Q: How does an antibody grip a site where strands bearing both charges, from arginine, lysine and aspartate, adjoin a loop of histidines and small residues?

A: It must match charge, hydrogen bonding and shape together. The target is ATP synthase F1 subunit epsilon from a Bacteroidales bacterium. All structures and binding effects here are computed, not measured.

Q: The target is: MNLIIISPEKMIYNGKVSAVSVPGKNGRFTVLHNHAAIISTLVKGSIDYKTEEGTSSLEISSGLVEVNKNNITICIEQ

The starting Fv, numbered sequentially along each chain, is: VH: EVQLEQSGAELMKPGASVKISCKATGYDDSFDFMEWIKQRPGHSLEWIGEINAKSGTAYYNEKVKGKVTFTADASSNTAYMQLSSLTSEDSAVYYCARWDEDDAYWGQGTTLTVSS VL: DIELTQSPATLSVTPGDSVSLSCRASQSVLDILHWYQQKSHESPRLLIKYASELASGIPSRFSGSGSGTDFTLSINSVETEDFGVYFCQQAFIQPYTFGGGTKLDIK

In silico complex, binder last:
């Protein structure tokens, strides 16, 4: 899967991932390969994403995630 | 091939605490998330929660709040679940599990018996 | 919490029969519904992921269908090694939840 994380000021991450876990407004969820398409608002919490080098974490105050055909785009506020 | 090996069966008295371990082997450098699942005899599976083994951040089912604590030692690829203030309701088989892109890996289970 | 209701609770069949097991969610889980098999004294084994994707090493007589709230696991021509308990699981949002199980027994 491909993950892009951006803020109003910069690109925070752009690369390959095997998993992304996000704090959705209706509950936390994890995106794996072939996850159904979804758009969700994000609440305060941690975005966790797994790369070939291991898991990285990003604390956010709010955001939006779009999942479509193994492409994940997250817009955040910190 | 990833394998999950759990610590052995435990016989405990009410009020005690127990710590169950789950070691991942098979050279999975992307091992970071460990799921924990409870199964009481004759009941379905119950998701207890998960831990990010690298950050140490844990997410719990609200039903186990205050009962369960997850920890992990990334250097040994081992996750731990501690149960406190044991009661007969805690008697169950406990599984660790992890998911990757293509598969799910489950430990062999750890049987916990709590009896007076 | 998203409740999963499996039916029937028990299904008795003769080897060679074809069967369908139902799982119904209390709200939409998209297609993020997995099926597991558990034999006596064993860990669960993943059969189907994302409602319809056959897991690695699983025989093609197993198939899954459905989306939203209604899901079906089908076994075409049941074999003796297929007897055991079958669980559905939603992984759409935490807390993840499992159905109560369907026991597949020999008639």
């Amino acid at each position: 899967m491909n993950l892009i994380i951006i803020s109003p000021e910069k690109m925070i991450y752009n690369g390959k991932v095997s998993a992304v876990s996000v704090p959705g407004k209706n509950g936390r969820f994890t995106v794996l390969h072939n996850h159904a398409a979804i758009i969700s608002t994000l609440v305060k919490g941690s975005i966790d994403y797994k790369t070939e080098e291991g898991t990285s974490s990003l604390e956010i105050s709010s955001g939006l995630v779009e999942v479509n055909k193994n492409n994940i785009t997250i817009c955040i506020e910190q | 091939e990833v394998q999950l090996e759990q610590s052995g069966a435990e016989l405990m008295k009410p009020g005690a605490s127990v710590k169950i371990s789950c070691k991942a082997t098979g050279y999975d450098d992307s091992f970071d998330f460990m799921e924990w699942i409870k199964q009481r005899p004759g009941h379905s599976l119950e998701w207890i929660g998960e831990i990010n083994a690298k950050s140490g951040t844990a997410y719990y089912n609200e039903k186990v709040k205050g009962k369960v604590t997850f920890t992990a030692d990334a250097s040994s690829n081992t996750a731990y679940m501690q149960l406190s203030s044991l009661t007969s309701e805690d008697s169950a088989v406990y599984y660790c599990a992890r998911w990757d892109e293509d598969d799910a890996y489950w430990g062999q289970g750890t049987t916990l018996t709590v009896s007076s | 919490d998203i409740e999963l209701t499996q039916s029937p609770a028990t299904l008795s069949v003769t080897p060679g029969d074809s069967v369908s097991l139902s799982c119904r969610a209390s709200q939409s889980v998209l297609d993020i519904l997995h099926w597991y098999q558990q034999k006596s004294h064993e860990s669960p084994r993943l059969l189907i992921k994302y409602a319809s994707e056959l897991a690695s090493g699983i025989p093609s007589r197993f198939s899954g269908s459905g989306s939203g709230t209604d899901f079906t696991l089908s076994i075409n021509s049941v074999e003796t090694e297929d007897f055991g308990v079958y669980f559905c699981q939603q992984a759409f949002i935490q807390p993840y939840t499992f159905g109560g199980g369907t026991k597949l027994d020999i008639k």

Heavy-chain Asp32 rests against target Lys50. Can p.Asp32Asn be regarded as beneficial?

A: No, it is predicted to be detrimental, so the start remains the best design so far. The pose shifts and Asn32 only grazes Lys50, probably for want of a negative charge.

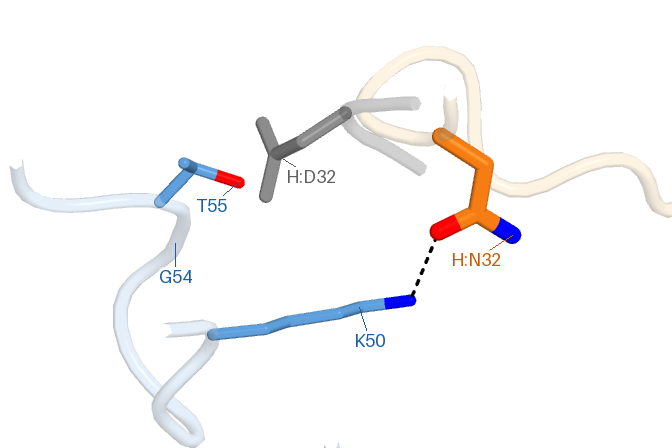
Heavy-chain p.Asp32Asn near target Lys50 and Thr55, with the old side chain gray, the new orange and the target blue. Only one of the repeated predictions is pictured each time, with dashes for its possible hydrogen bonds; the text follows the consensus of the predictions, so the two can differ.

Q: Heavy-chain Asn52 touches target Thr55, light-chain Tyr50 meets target Asn34 and His35, and light-chain Gln94 bonds backbone to backbone with target Arg28. Is binding worse or better with p.Asn52His, p.Tyr50Trp and p.Gln94Ile?

A: Much worse, most likely. No reliable pose emerges, and blame cannot be divided.

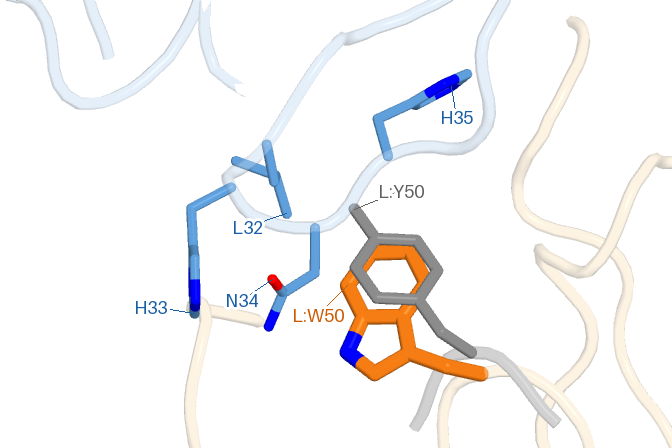
Light-chain p.Tyr50Trp beside target Asn34 and His35.

Q: Light-chain Phe92 lies against target Ile38. Is p.Phe92Tyr with heavy-chain p.Asp32His, opposite target Lys50, a predicted improvement?

A: No, a large step backward, with no dependable pose. Losing the acid again may contribute.

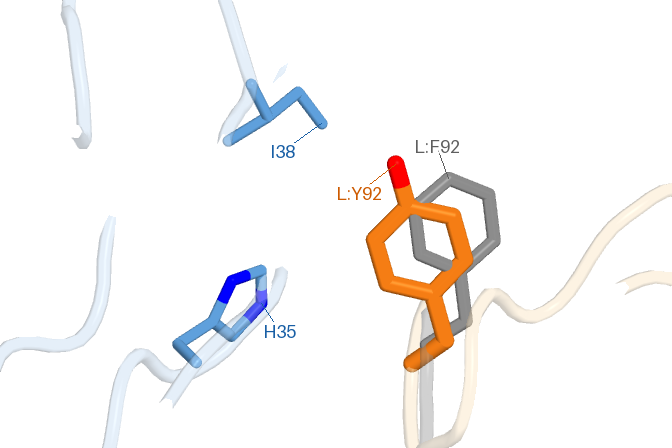
Light-chain p.Phe92Tyr near target His35 and Ile38.

Q: Light-chain Ile93, in CDR-L3, contacts target Gly27 and Phe29. Would I regret ordering p.Ile93Val?

A: No, predicted binding improves greatly, and the edit is kept. Valine touches only Gly27. Having one carbon fewer may let the loop settle more comfortably against this strand.

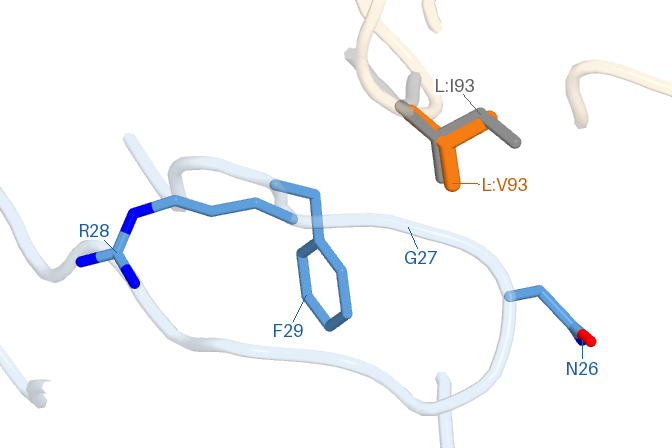
Light-chain p.Ile93Val near target Gly27 and Phe29.

Q: Heavy-chain Ser55 brushes target Ser57. What happens with p.Ser55Lys?

A: Predicted binding weakens. Lysine reaches target Ser57, hydrogen-bonds to Ser46 and forms a salt bridge with Glu59, so the contacts do not explain the loss.

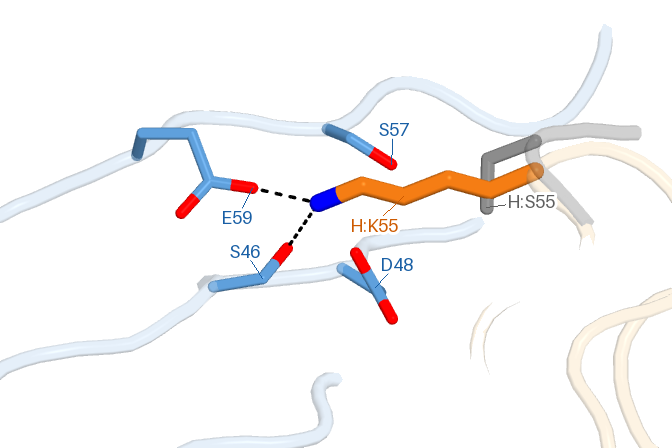
Heavy-chain p.Ser55Lys near target Ser46, Ser57 and Glu59.

Q: Heavy-chain Arg98 sits near the like charge of target Lys50, and light-chain Glu53 hydrogen-bonds to target Asn34. Are p.Arg98His and p.Glu53Arg beneficial?

A: No, the pair is predicted to be highly detrimental. His98 makes no lasting contact, Arg53 bonds to Asn34's backbone, and light-chain Tyr50 loses its packing on target Asn34 and His35. That loss may outweigh any relief of repulsion.

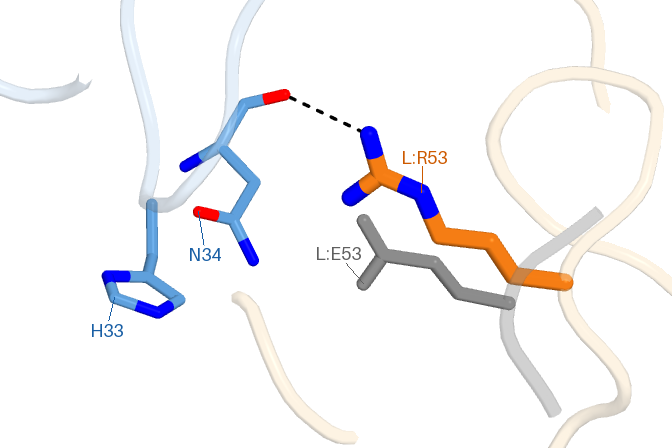
Light-chain p.Glu53Arg beside target His33 and Asn34.

Q: Heavy-chain Asp32 now forms a salt bridge with target Lys50 and bonds to Thr55, while light-chain Tyr50 bonds to target Leu32's backbone. Worse or better with p.Asp32Lys and p.Tyr50His?

A: Far worse, most likely, with the pose uncertain. Lysine facing lysine could repel, though the edits are not separated.

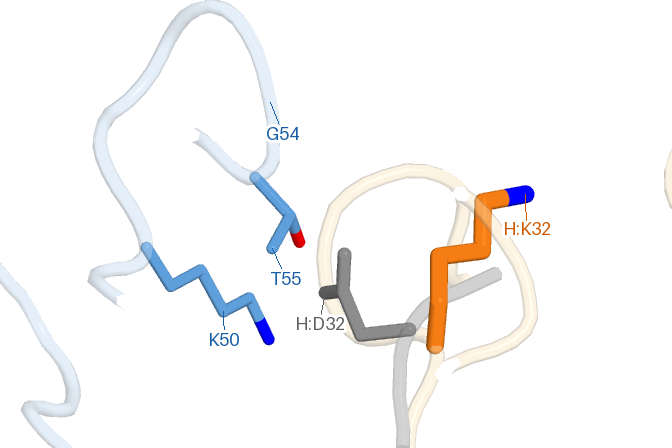
Heavy-chain p.Asp32Lys near target Lys50 and Thr55.

Q: Light-chain Ile32 touches target His35. Does p.Ile32Leu, with heavy-chain p.Ser55Lys beside target Ser57, improve on the best design so far?

A: Yes, a predicted improvement, and both carry forward. Light-chain Leu32 covers target His35 and Ala36, and Lys55 again pairs with target Glu59. Heavy-chain Trp99 gains target Leu32, though light-chain Phe92 loses target Ile38. Since the lysine alone fared worse, leucine's differently branched shape probably drives the gain.

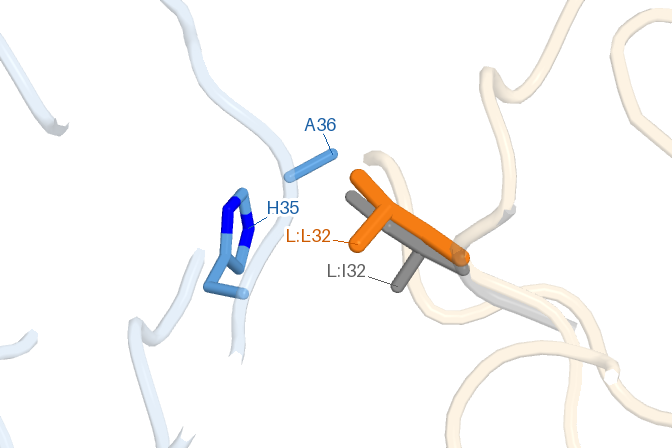
Light-chain p.Ile32Leu against target His35 and Ala36.

Q: Heavy-chain Ser30 skims target Lys50, and heavy-chain Tyr59 lies on target Arg28. Would I regret p.Ser30Asn with p.Tyr59Phe?

A: Probably; predicted binding worsens. Asn30 makes only glancing contacts, Phe59 stays on Arg28, and heavy-chain Asp32 loses its bond to target Thr55. The missing hydroxyl may matter, since in the starting design Tyr59 hydrogen-bonds to target Arg28 and Asp48.

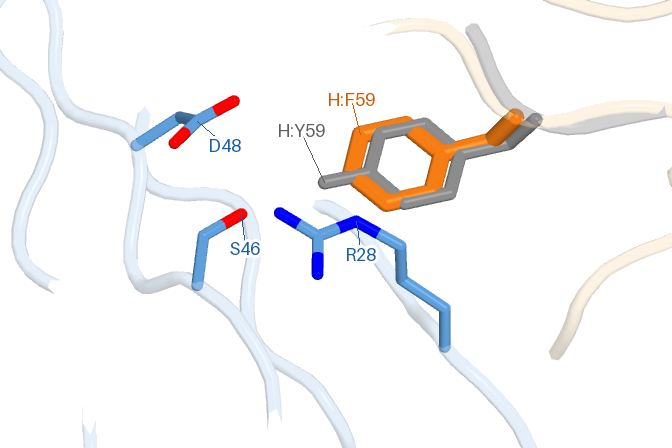
Heavy-chain p.Tyr59Phe near target Arg28 and Asp48.

Q: Light-chain Asp31 hardly reaches target Ala36. What happens with p.Asp31Leu?

A: Predicted binding falls sharply, with no trustworthy pose. So faint a contact cannot explain that; perhaps the aspartate supports CDR-L1's shape.

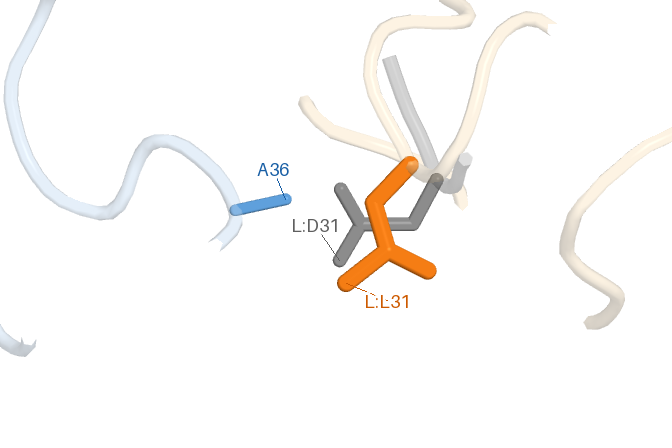
Light-chain p.Asp31Leu, laid onto the earlier pose, near target Ala36.

Q: Heavy-chain Phe33 presses on target Asp48 and Thr55. Is p.Phe33Asp beneficial alongside heavy-chain p.Ser30Asp, at the fringe of target Lys50?

A: No, the pair is predicted to be very detrimental. Neither aspartate holds a contact. Trading a ring for an acid near Asp48 plausibly costs packing and adds repulsion.

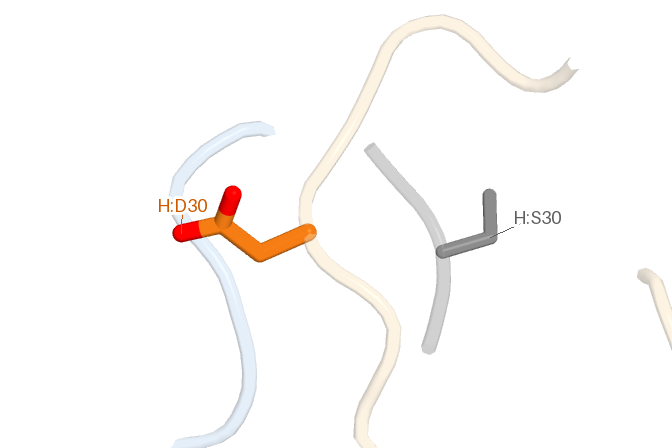
Heavy-chain p.Ser30Asp, with the old binder laid onto the new pose and no target residue close enough to draw.

Q: Heavy-chain Tyr59 still rests on target Arg28. Worse or better with p.Tyr59Gln?

A: Much worse, most likely, and no pose is convincing. Glutamine can hydrogen-bond but lacks the aromatic face that arginine seems to favor here.

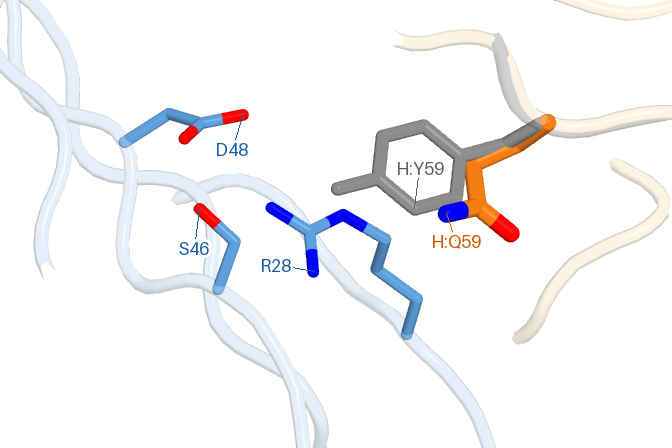
Heavy-chain p.Tyr59Gln, laid onto the earlier pose, near target Arg28 and Asp48.

Q: Heavy-chain Asp100 grazes target Leu32, while light-chain Tyr50 bonds to that residue's backbone and covers target Leu32, Asn34 and His35. Are p.Asp100Leu and p.Tyr50Trp an improvement?

A: No, a predicted step backward. Tryptophan keeps the packing but bonds to target His33's backbone instead, while light-chain Lys49 loses its own bond there. Leu100 only brushes target Lys50. The larger ring may disturb the loop's hydrogen bonds.

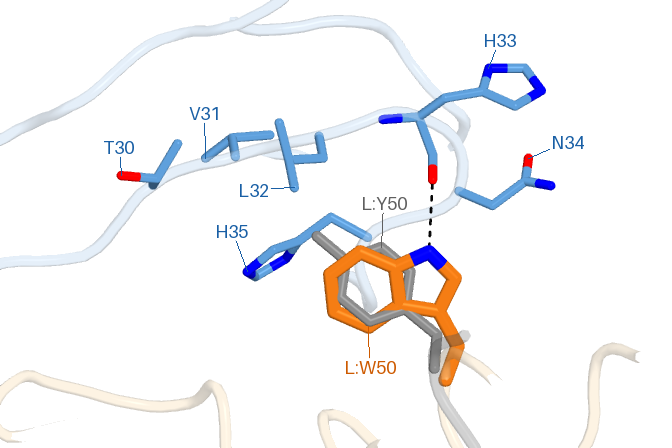
Light-chain p.Tyr50Trp along target Leu32, His33, Asn34 and His35.

Q: Light-chain Tyr96 hydrogen-bonds to target Thr30's backbone. Would I regret p.Tyr96Glu?

A: Probably; predicted binding is far worse, and the pose is unresolved. Glutamate lacks both the ring and the hydroxyl donor that likely anchor this strand.

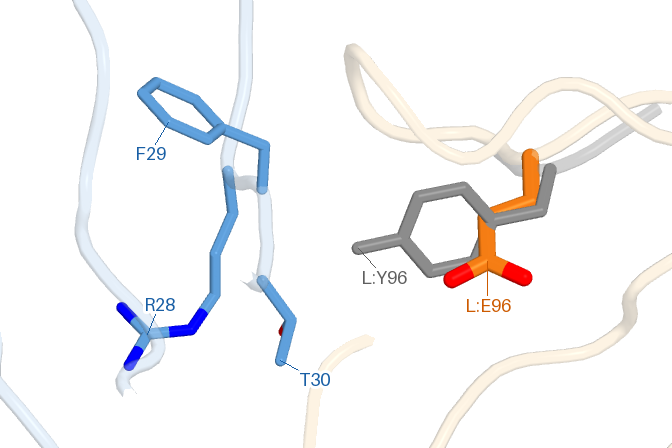
Light-chain p.Tyr96Glu near target Phe29 and Thr30.

Q: What happens if light-chain p.Tyr96Leu replaces that same partner of target Thr30?

A: Predicted binding gets much weaker. Leucine finds no stable contact, and light-chain Lys49 loses target His33. Hydrophobic bulk apparently cannot replace tyrosine's reach and hydroxyl.

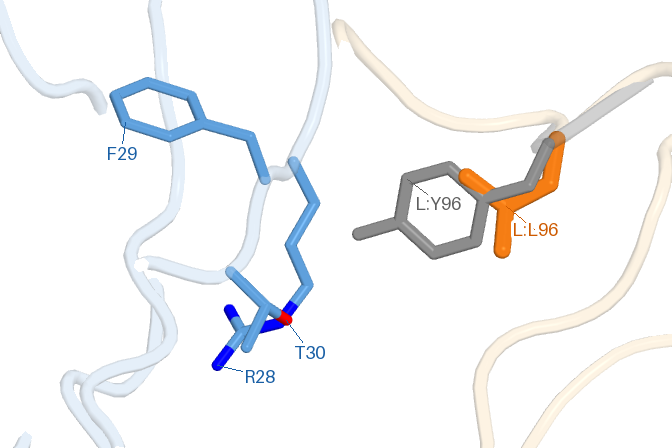
Light-chain p.Tyr96Leu near target Phe29 and Thr30.

Q: Heavy-chain Asp32 holds target Lys50 and Thr55, heavy-chain Phe33 meets target Asp48 and Thr55, and heavy-chain Glu101 touches target Ser18 and His33. Are p.Asp32Glu, p.Phe33Leu and p.Glu101Arg beneficial?

A: No, they are predicted to be severely detrimental, leaving no credible pose. The longer acid, lost ring or reversed charge could each contribute.

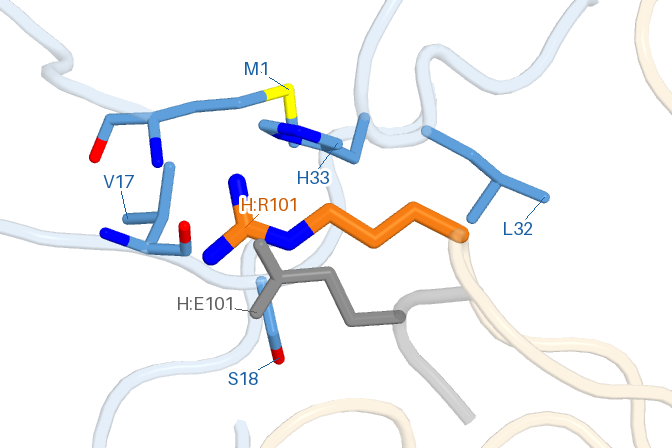
Heavy-chain p.Glu101Arg, laid onto the earlier pose, near target Ser18 and His33.

Q: Heavy-chain Asp29 skims target Glu52, heavy-chain Phe31 has no consistent contact, and heavy-chain Lys54 brushes target Gly54 and Thr55. Worse or better with p.Asp29Ser, p.Phe31Leu and p.Lys54Glu?

A: Better, most likely, and all three are kept. Glu54 bonds to target Thr55's backbone, while Ser29 and Leu31 make no steady contact. Heavy-chain Asp28 takes over the salt bridge to target Lys50 from heavy-chain Asp32, and heavy-chain Phe33 trades target Thr55 for Ala19 and Ser21. CDR-H1 may be resettling, but no single edit can be credited.

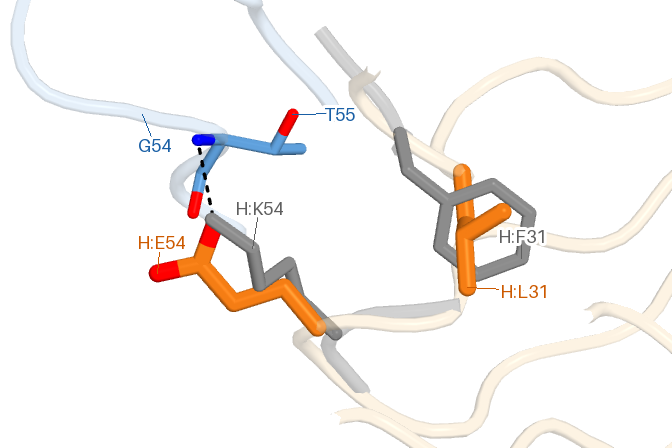
Heavy-chain p.Lys54Glu and p.Phe31Leu, with target Gly54 and Thr55.

Q: Heavy-chain Asn52 now hydrogen-bonds to target Asp48, and light-chain Val93 touches target Gly27. Are p.Asn52Leu and p.Val93Ile an improvement?

A: No, a large predicted step backward. The leucine meets Asp48 without a hydrogen bond, and the isoleucine touches target Asn26 and Gly27. Leaving the acid with a nonpolar neighbor and undoing the earlier valine gain may both hurt.

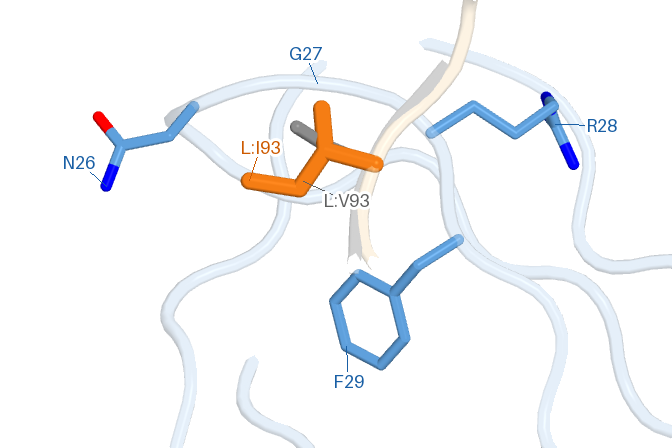
Light-chain p.Val93Ile near target Asn26 and Gly27.

Q: Which design is best overall?

A: The one with heavy-chain p.Asp29Ser, p.Phe31Leu, p.Lys54Glu and p.Ser55Lys, plus light-chain p.Ile32Leu and p.Ile93Val. It has a confidently modelled interface and is predicted to bind far better than the start.

Its sequence is: VH: EVQLEQSGAELMKPGASVKISCKATGYDSSLDFMEWIKQRPGHSLEWIGEINAEKGTAYYNEKVKGKVTFTADASSNTAYMQLSSLTSEDSAVYYCARWDEDDAYWGQGTTLTVSS VL: DIELTQSPATLSVTPGDSVSLSCRASQSVLDLLHWYQQKSHESPRLLIKYASELASGIPSRFSGSGSGTDFTLSINSVETEDFGVYFCQQAFVQPYTFGGGTKLDIK

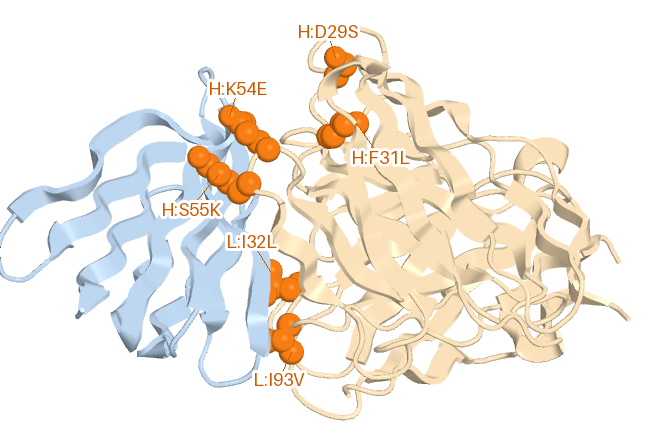
The final complex, target pale blue and binder pale orange, with side chains that differ from the start as orange spheres.

Q: What does this target want from a binder?

A: On the heavy chain, the predictions favor acids at 28 and 32 for target Lys50 and Thr55, and aromatic Tyr59 against target Arg28. Edits made in groups also suggest keeping the Phe33 ring and polar Asn52 by target Asp48.

On the light chain, they favor Tyr96 bonding to target Thr30's backbone, compact Val93 at target Gly27, and probably Leu32 and Tyr50 along the loop around target His35.

They disfavor removing the charge of heavy-chain Asp32, replacing heavy-chain Tyr59 or light-chain Tyr96 with nonaromatic residues, and swapping light-chain Asp31 for leucine, despite its faint contact. An added salt bridge does not by itself ensure better predicted binding.